# Fitting an antibody to a molybdopterin synthase sulfur carrier subunit

How does an antibody hold a surface where positive and negative charges sit side by side? The site on this target, the molybdopterin synthase sulfur carrier subunit from Candidatus Marsarchaeota group 2, consists mostly of loops, with acidic and basic residues interspersed among small hydrophobic patches. A side chain that attracts one charge may repel its neighbour, and any polar group that gives up water needs a partner in return.

The target sequence is: MTRQVFVLRVKTKTLGWLRQNGANQEVVELDDRATLIKALRTVFNQSVLERIVRNGRISNQVIVLVNGVDANLIGGLDAELKDGDELTLIPVVHGG

The starting antibody Fv is: VH: EVQLVESGGGLVKPGGSLRLSCAASGFIFDDSYMHWVRQTPEKRLEWVATISEFGGKTYFPDSVKGRFTISRDNAKNSLYLQMNSLRAEDTAVYYCARSTWIGNPSYPEVETVWGQGTTVTVSS VL: DIVMTQTPLSLSVTPGQPASISCKSSQRLVRSNGVTYLNWYLQKPGQSPQLLIYYVSNRASGVPDRFSGSGSGTDFTLKISRVEAEDVGVYYCMQDVSRLYTFGGGTKVEIK

Computed backbone of the complex, before any changes:
């Protein structure tokens, strides 16, 4: 019996210091109940992740959009993702 | 080793309030949905609350919605259940439980770790 | 709510003999990812429930291979090929197809 694997596919777009290994776009596979934090932990290594996620919240150094909408408006790190969602992560310039 | 230790159970009169705590250790706490599940004296298991990794989503069955709240303090590795307007039918052993990623993206989290339970008795 | 109906309510088994427990759900437990979200828990005397089988047929870590799960749609079965003294307790099926989880009523397994 062949087990079928159907996963939630999320596209990520990253800019600036958020890029890893030279890539600014990835498709990640997640379970169908995945939250934003699960996606971020899948995409980013620990050192970058610690700059994105601070004190249980999205850092003020990063804008995170889900399909163009600020993630903080739809549950922040706990926002539930859907198949085909697009995450855009944009660094905020220092000096604020 | 993964451990979940509940506390805060006791005897309370109908209409009263009680706050349960669950201390977690041995895993990355903010990587898991956490749950409360109760076992009635008749040995029925009933799910009563779920909270997402950072508390932005909570879920309750109709039987407790509006009376119970769930919260977590990730800095203290602690999960809480605030129970208000308690009724006799809320008498149960209350377990906290952790959802665990089981190593396959197509098989997401499943509840794999349960605490020892804390007993709540609601009686005149 | 998804109703989970277990049969039998209790089962008295001679050591070394097989046991079979049925769980029927009021609706299908499969999601678009192809996974069927039906789990089995065992609560041994004096202990909290522990995961036995996840997603119909997958044994949790440390669970002996005498335990097997099967089923599809709304009909599911847990089998113990040869019951041992340590298998006594209450078995529960559980669905987590949505965030509104429900359990079966339990099946008590005893040694004759």

All structures and binding outcomes here are computed predictions, not measurements. Antibody residues are marked HC (heavy chain) or LC (light chain) and numbered sequentially along each chain; unmarked residues belong to the target. Each step is compared with the parent sequence, the best design up to that point.

In the starting model, CDR-H1 presents acidic side chains to the target's helical Lys38 and Arg41, and CDR-H2 gathers around Asp78. CDR-H3 meets Asp31, while the light chain faces Phe6, Asp32, Arg33 and Glu80.

## 1. HC Asp30→Gln + HC Phe54→His

This variant is predicted to bind far worse, and the parent sequence stays. HC Asp30 forms a salt bridge with Arg41, while HC Phe54 rests against Ile37, Gly56, Leu77 and Asp78. Glutamine removes the charge, and histidine offers a smaller, more polar ring to a partly hydrophobic patch. Either could be costly, but the variant cannot be placed reliably on the target, so its contacts are unknown.

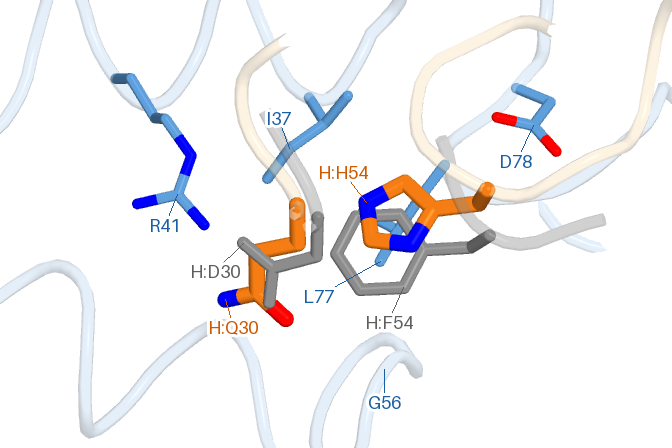
HC Asp30→Gln and HC Phe54→His are shown with old side chains in gray, new ones in orange, and target Ile37, Arg41, Gly56, Leu77 and Asp78 in blue. Throughout, dashed lines are the polar contacts of just the one model drawn; the discussion ignores those that don't recur across predictions.

## 2. HC Lys57→Leu + LC Val35→Ile

Predicted binding is far worse, so neither mutation is kept. HC Lys57, in CDR-H2, lies against Asp78, whereas LC Val35, in CDR-L1, has no consistent target contact. The variant has no dependable modelled complex. Losing a positive charge beside an acidic loop is a plausible cause, although the bulkier isoleucine cannot be excluded.

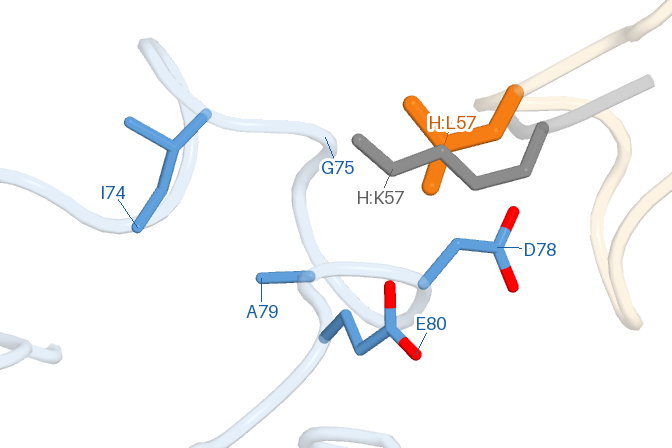
HC Lys57→Leu is shown beside target Ile74, Gly75, Asp78, Ala79 and Glu80.

## 3. HC Asp31→Thr + LC Arg99→Asn

The pair is predicted to bind far worse and is dropped. HC Asp31 forms salt bridges with Lys38 and Arg41, and LC Arg99, in CDR-L3, pairs with Glu80 while lying against the like-charged Arg33. Neutral replacements cannot keep those ion pairs, which probably outweighs any relief of repulsion. How this variant would sit is uncertain.

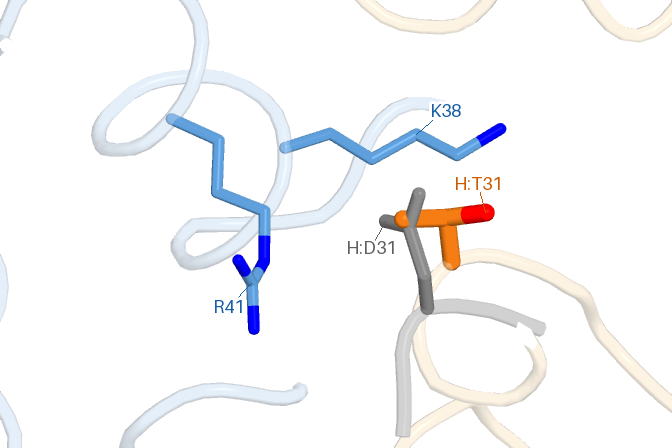
HC Asp31→Thr appears with target Lys38 and Arg41.

## 4. HC Lys57→Leu + LC Asn33→Asp

This combination is also predicted to bind far worse, leaving the parent sequence unchanged. Leucine again removes the charge beside Asp78. LC Asn33 leans on Phe6, and aspartate would bring a negative charge near that ring and the acidic Asp32. No trustworthy arrangement emerges to check either idea. Suspicion falls on the leucine shared with step 2, though neither step isolates it.

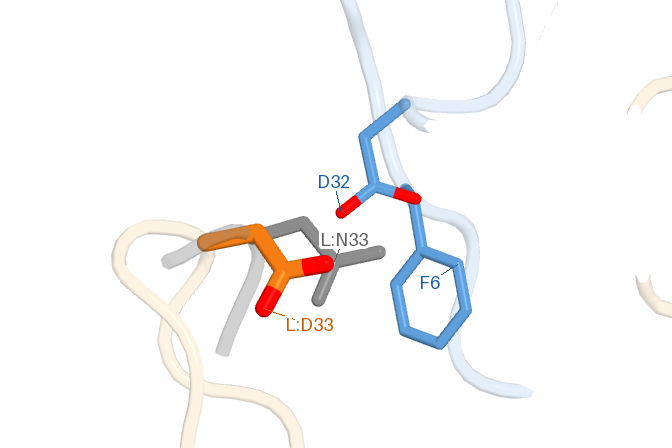
LC Asn33→Asp is drawn with target Phe6 and Asp32.

## 5. HC Trp101→Thr + HC Gly103→Leu

These CDR-H3 mutations give a design that is predicted to bind better, and it becomes the parent sequence. HC Trp101 lies against Asp31, a contact that threonine gives up. In exchange, HC Leu103 reaches Arg3 and Val5, where glycine has no lasting contact. The neighbouring HC Asn104 now meets Leu30 and Asp31 and hydrogen-bonds to the Leu30 backbone. Moving bulk along the loop seems to improve its fit, but the credit cannot be divided between the mutations.

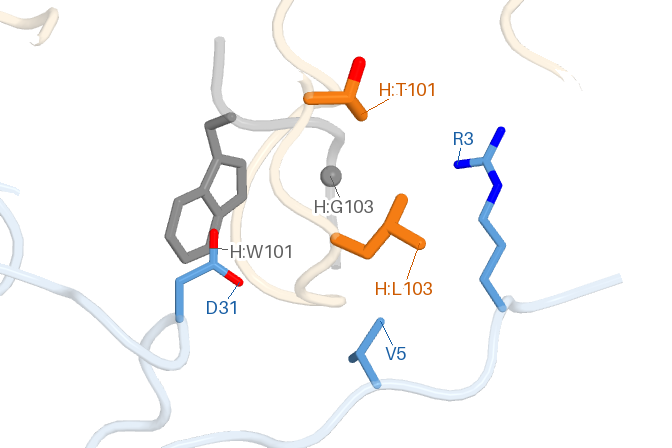
HC Trp101→Thr and HC Gly103→Leu are shown near target Arg3, Val5 and Asp31, with the old binder laid onto the new pose.

## 6. HC Gly56→Ala

The alanine variant is predicted to bind better and is carried forward. This CDR-H2 position keeps its backbone hydrogen bond to Asp78 and now also nestles against Gly75 and Asp78. Next door, HC Gly55 regains a backbone hydrogen bond to Asp78, while HC Asn104 loses contact with Asp31. The gain belongs to a single added methyl group, which probably fills a small gap and may also restrain the loop.

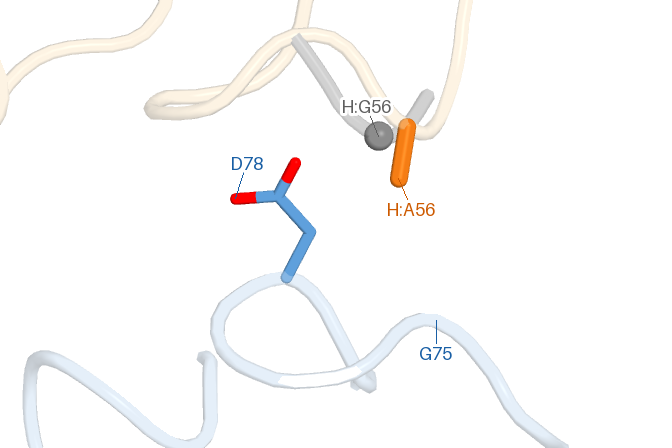
HC Gly56→Ala is shown with target Gly75 and Asp78.

## 7. HC Lys57→Asn + LC Tyr37→Lys

Predicted binding is better, and both mutations enter the parent sequence. HC Lys57 by now only grazes the loop around Asp78, whereas the shorter asparagine hydrogen-bonds to that residue's backbone. In CDR-L1, LC Tyr37 hydrogen-bonds to Asp32 and rests on Arg33. Lysine makes a salt bridge with Asp32 instead, at the price of a positive charge near Arg33, and LC Arg99 also settles against Arg33. Either mutation could account for the gain.

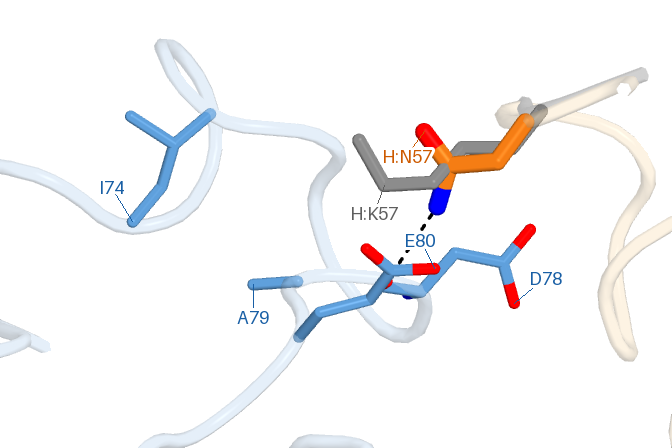
HC Lys57→Asn appears beside target Ile74, Asp78, Ala79 and Glu80.

## 8. HC Leu103→Arg

This variant is predicted to bind about as well as the parent sequence, which is retained. HC Leu103 at this stage only skims Val7, Leu30 and Asp31, and arginine just brushes Phe6. Elsewhere, HC Pro105 meets Phe6, LC Val35 shifts from Phe6 to Val7, and LC Tyr101 hydrogen-bonds to Arg33, while HC Asp31 loses its packing against Lys38. Such different side chains may be interchangeable because neither is closely engaged.

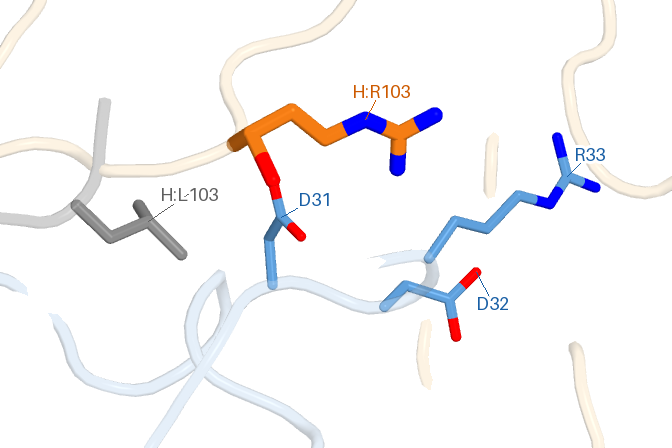
HC Leu103→Arg is drawn with target Asp31, Asp32 and Arg33, with the old binder superimposed on the new pose.

## 9. HC Tyr59→Arg + LC Asn33→Gln

The result is predicted to bind far worse and is set aside. In CDR-H2, the hydrogen bond from HC Tyr59 to Glu80 becomes a salt bridge. LC Asn33, which now hydrogen-bonds to Asp32, gives way to a glutamine lying against Phe6, and HC Ala56 loses touch with Gly75. A new salt bridge need not be a net gain: arginine is flexible and costly to strip of water. The lost bond to Asp32 could equally be responsible.

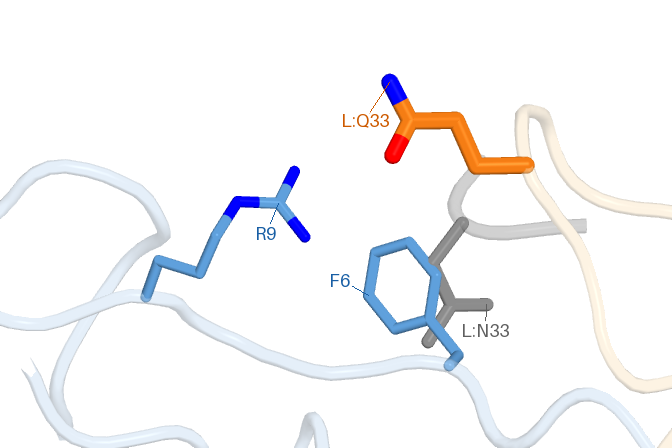
LC Asn33→Gln is shown with target Phe6 and Arg9, with the old binder overlaid on the new pose.

## 10. LC Tyr55→Lys

With this CDR-L2 mutation the antibody is predicted to bind worse, so tyrosine stays. LC Tyr55 sits against Val5, whereas lysine makes only glancing contact with Gln4 and Asp31. HC Leu103 picks up Leu30, but HC Ala56 loses Gly75 and LC Val35 loses Phe6. A broad aromatic ring appears to suit this hydrophobic stretch better than a flexible, charged chain.

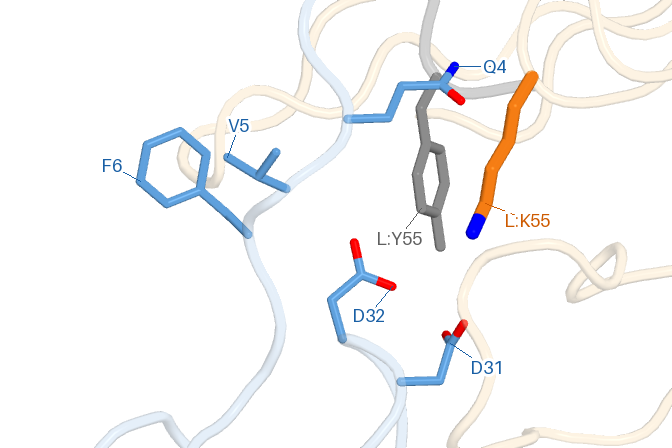
LC Tyr55→Lys appears among target Gln4, Val5, Phe6, Asp31 and Asp32.

## 11. HC Phe54→Leu + LC Val97→Lys

The prediction is for far worse binding, and both mutations are discarded. Leucine is hydrophobic but lacks the flat ring that HC Phe54 sets against Ile37, Gly56 and Leu77. LC Val97, in CDR-L3, makes a backbone hydrogen bond to Arg33, so lysine there could introduce repulsion. Both explanations rest on the old contacts, since the new complex cannot be modelled with confidence.

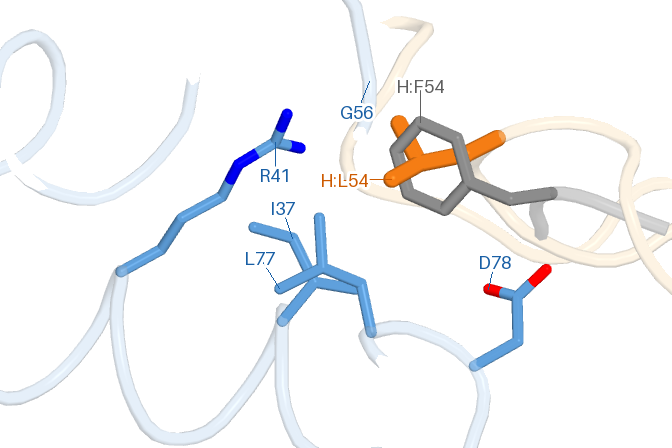
HC Phe54→Leu is shown with target Ile37, Arg41, Gly56, Leu77 and Asp78.

## 12. HC Asp30→Glu + LC Lys37→Trp

This pair is predicted to bind worse and is not kept. Glutamate preserves the salt bridge with Arg41 but loses the backbone hydrogen bond, and the adjacent HC Asp31 loses its packing and salt bridge with Lys38. LC Trp37 lies against Asp32 and Arg33, with a hydrogen bond to Asp32 replacing lysine's salt bridge. Glutamate's extra methylene may unsettle CDR-H1 despite the conserved charge, though the tryptophan may contribute too.

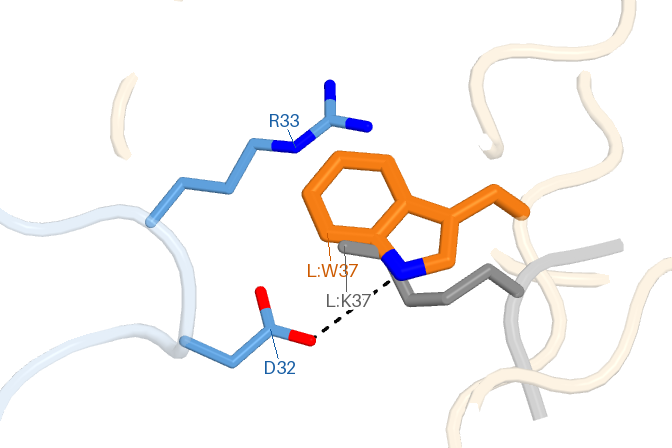
LC Lys37→Trp is drawn beside target Asp32 and Arg33.

## 13. HC Asp30→Ser + HC Thr101→Tyr

Binding is predicted to be worse, and the parent sequence stands. HC Ser30 hydrogen-bonds to Arg41 but cannot form aspartate's salt bridge, and HC Asp31 again loses its packing against Lys38. Neither threonine nor tyrosine at HC 101 makes a persistent target contact. The missing charge is therefore the likelier cause, although tyrosine could affect the shape of CDR-H3.

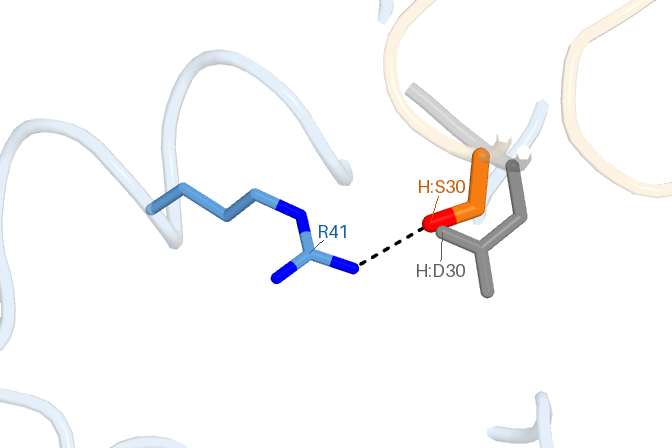
HC Asp30→Ser is shown with target Arg41.

## 14. HC Asn57→Lys + LC Val35→Gly

This design is predicted to bind better and becomes the parent sequence. The restored HC Lys57 trades asparagine's bond to the Asp78 backbone for one to the Ile74 backbone, and lies along Asp78 and Glu80. LC Gly35 keeps only a trace of valine's contact with Phe6. Meanwhile, LC Arg31 and LC Asn58 gain hydrogen bonds to the backbones of Asp32 and Gln4, respectively, and HC Glu53 loses its backbone bond to Asp78.

Step 7 makes the opposite exchange at HC 57 and also improves the prediction. The light-chain mutations may thus drive both gains, or lysine's value may depend on its surroundings.

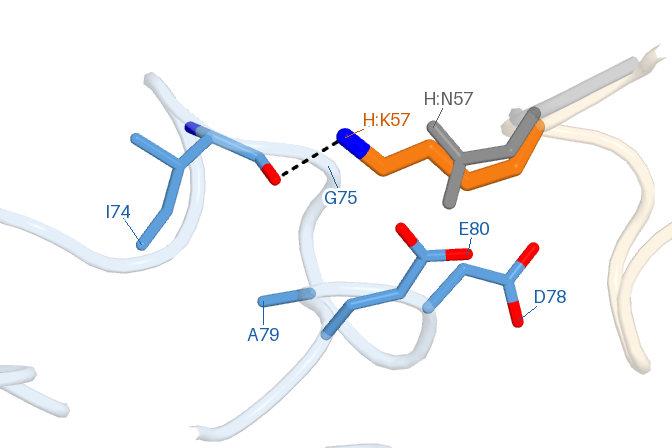
HC Asn57→Lys appears with target Ile74, Gly75, Asp78, Ala79 and Glu80.

## 15. HC Ser52→Tyr + LC Arg31→His

Predicted binding is essentially unchanged, so the parent sequence is kept. In CDR-H2, HC Ser52 hydrogen-bonds to Asp78; tyrosine bonds to Glu80 instead and spreads across Thr35, Asp78 and Glu80. HC Tyr33 loses its own bond to Glu80 but gains one to the Arg33 backbone. In CDR-L1, histidine hydrogen-bonds to Asp32 without arginine's salt bridge, while elsewhere HC Glu53 gains a salt bridge with Lys38. The gains and losses appear to cancel.

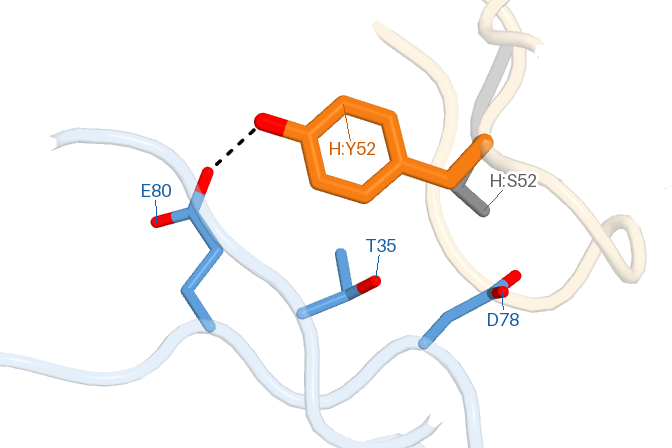
HC Ser52→Tyr is drawn with target Thr35, Asp78 and Glu80.

## 16. HC Lys57→Leu + HC Leu103→Glu

The variant is predicted to bind far worse and is dropped. HC Leu57 still touches Asp78 and Glu80, but offers these acids no positive charge and cannot make lysine's hydrogen bond to Ile74. HC Leu103 rests on Asp31, whereas glutamate only skirts Val5, Val7 and Asp31, whose charge may repel it. A new salt bridge between LC Lys37 and Asp31 evidently does not compensate.

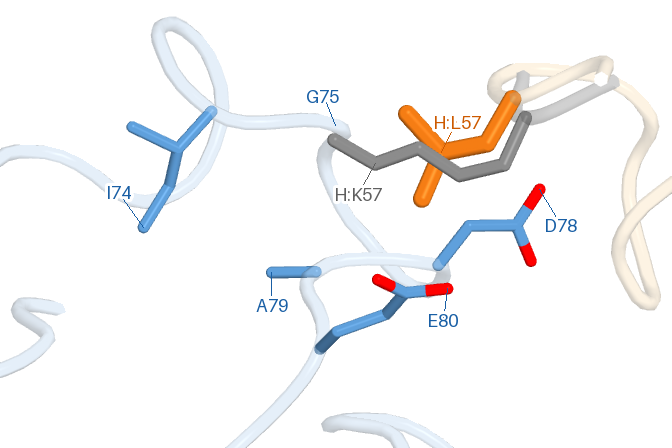
HC Lys57→Leu is shown alongside target Ile74, Gly75, Asp78, Ala79 and Glu80.

## 17. HC Phe54→Ile

This single mutant is predicted to bind far worse, and phenylalanine stays. HC Phe54 spans Ile37, Gly56, Leu77 and Asp78; with isoleucine, no reliable binding arrangement is found. Hydrophobicity alone seems insufficient, perhaps because a branched side chain cannot cover the surface as a flat ring does. Loss of phenylalanine could likewise explain steps 1 and 11.

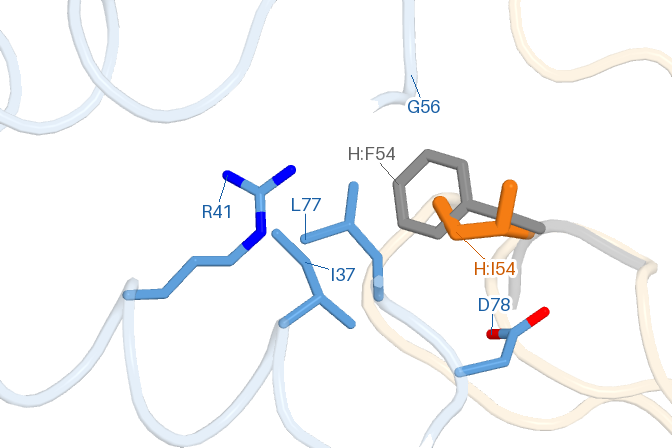
HC Phe54→Ile appears with target Ile37, Arg41, Gly56, Leu77 and Asp78.

## What this target wants from a binder

The best design overall comes from step 14 and is predicted to bind far better than the start. It carries HC Gly56→Ala + HC Trp101→Thr + HC Gly103→Leu + LC Val35→Gly + LC Tyr37→Lys.

Its sequence is: VH: EVQLVESGGGLVKPGGSLRLSCAASGFIFDDSYMHWVRQTPEKRLEWVATISEFGAKTYFPDSVKGRFTISRDNAKNSLYLQMNSLRAEDTAVYYCARSTTILNPSYPEVETVWGQGTTVTVSS VL: DIVMTQTPLSLSVTPGQPASISCKSSQRLVRSNGGTKLNWYLQKPGQSPQLLIYYVSNRASGVPDRFSGSGSGTDFTLKISRVEAEDVGVYYCMQDVSRLYTFGGGTKVEIK

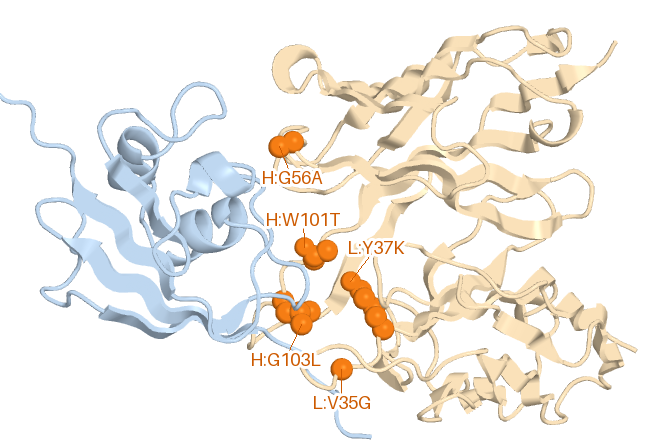
The whole final complex shows the target in pale blue and the binder in pale orange, with side chains that differ from the start as orange spheres.

The predictions most clearly favor phenylalanine at HC 54 against Ile37 and Leu77, alanine over glycine at HC 56 beside Gly75, and tyrosine over lysine at LC 55 near Val5 and Phe6. Each preference is supported by a single mutation.

Paired mutations suggest keeping aspartates at HC 30 and HC 31 opposite Lys38 and Arg41, and HC Tyr59 and LC Arg99 opposite Glu80. They also favor a hydrogen-bonding side chain, lysine or asparagine, at HC 57. Threonine at HC 101 with leucine at HC 103 is favored as a pair, and arginine serves about equally at HC 103. LC Gly35 and LC Lys37 accompany gains, but neither is tested alone, and the lysine's salt bridge to Asp32 is absent from the final model.

The predictions argue against histidine or aliphatic replacements for HC Phe54, leucine at HC 57 beside the acidic loop, and neutralizing or lengthening the CDR-H1 aspartates. Across this mixed-charge surface, they favor side chains that match in shape and reach as well as in charge.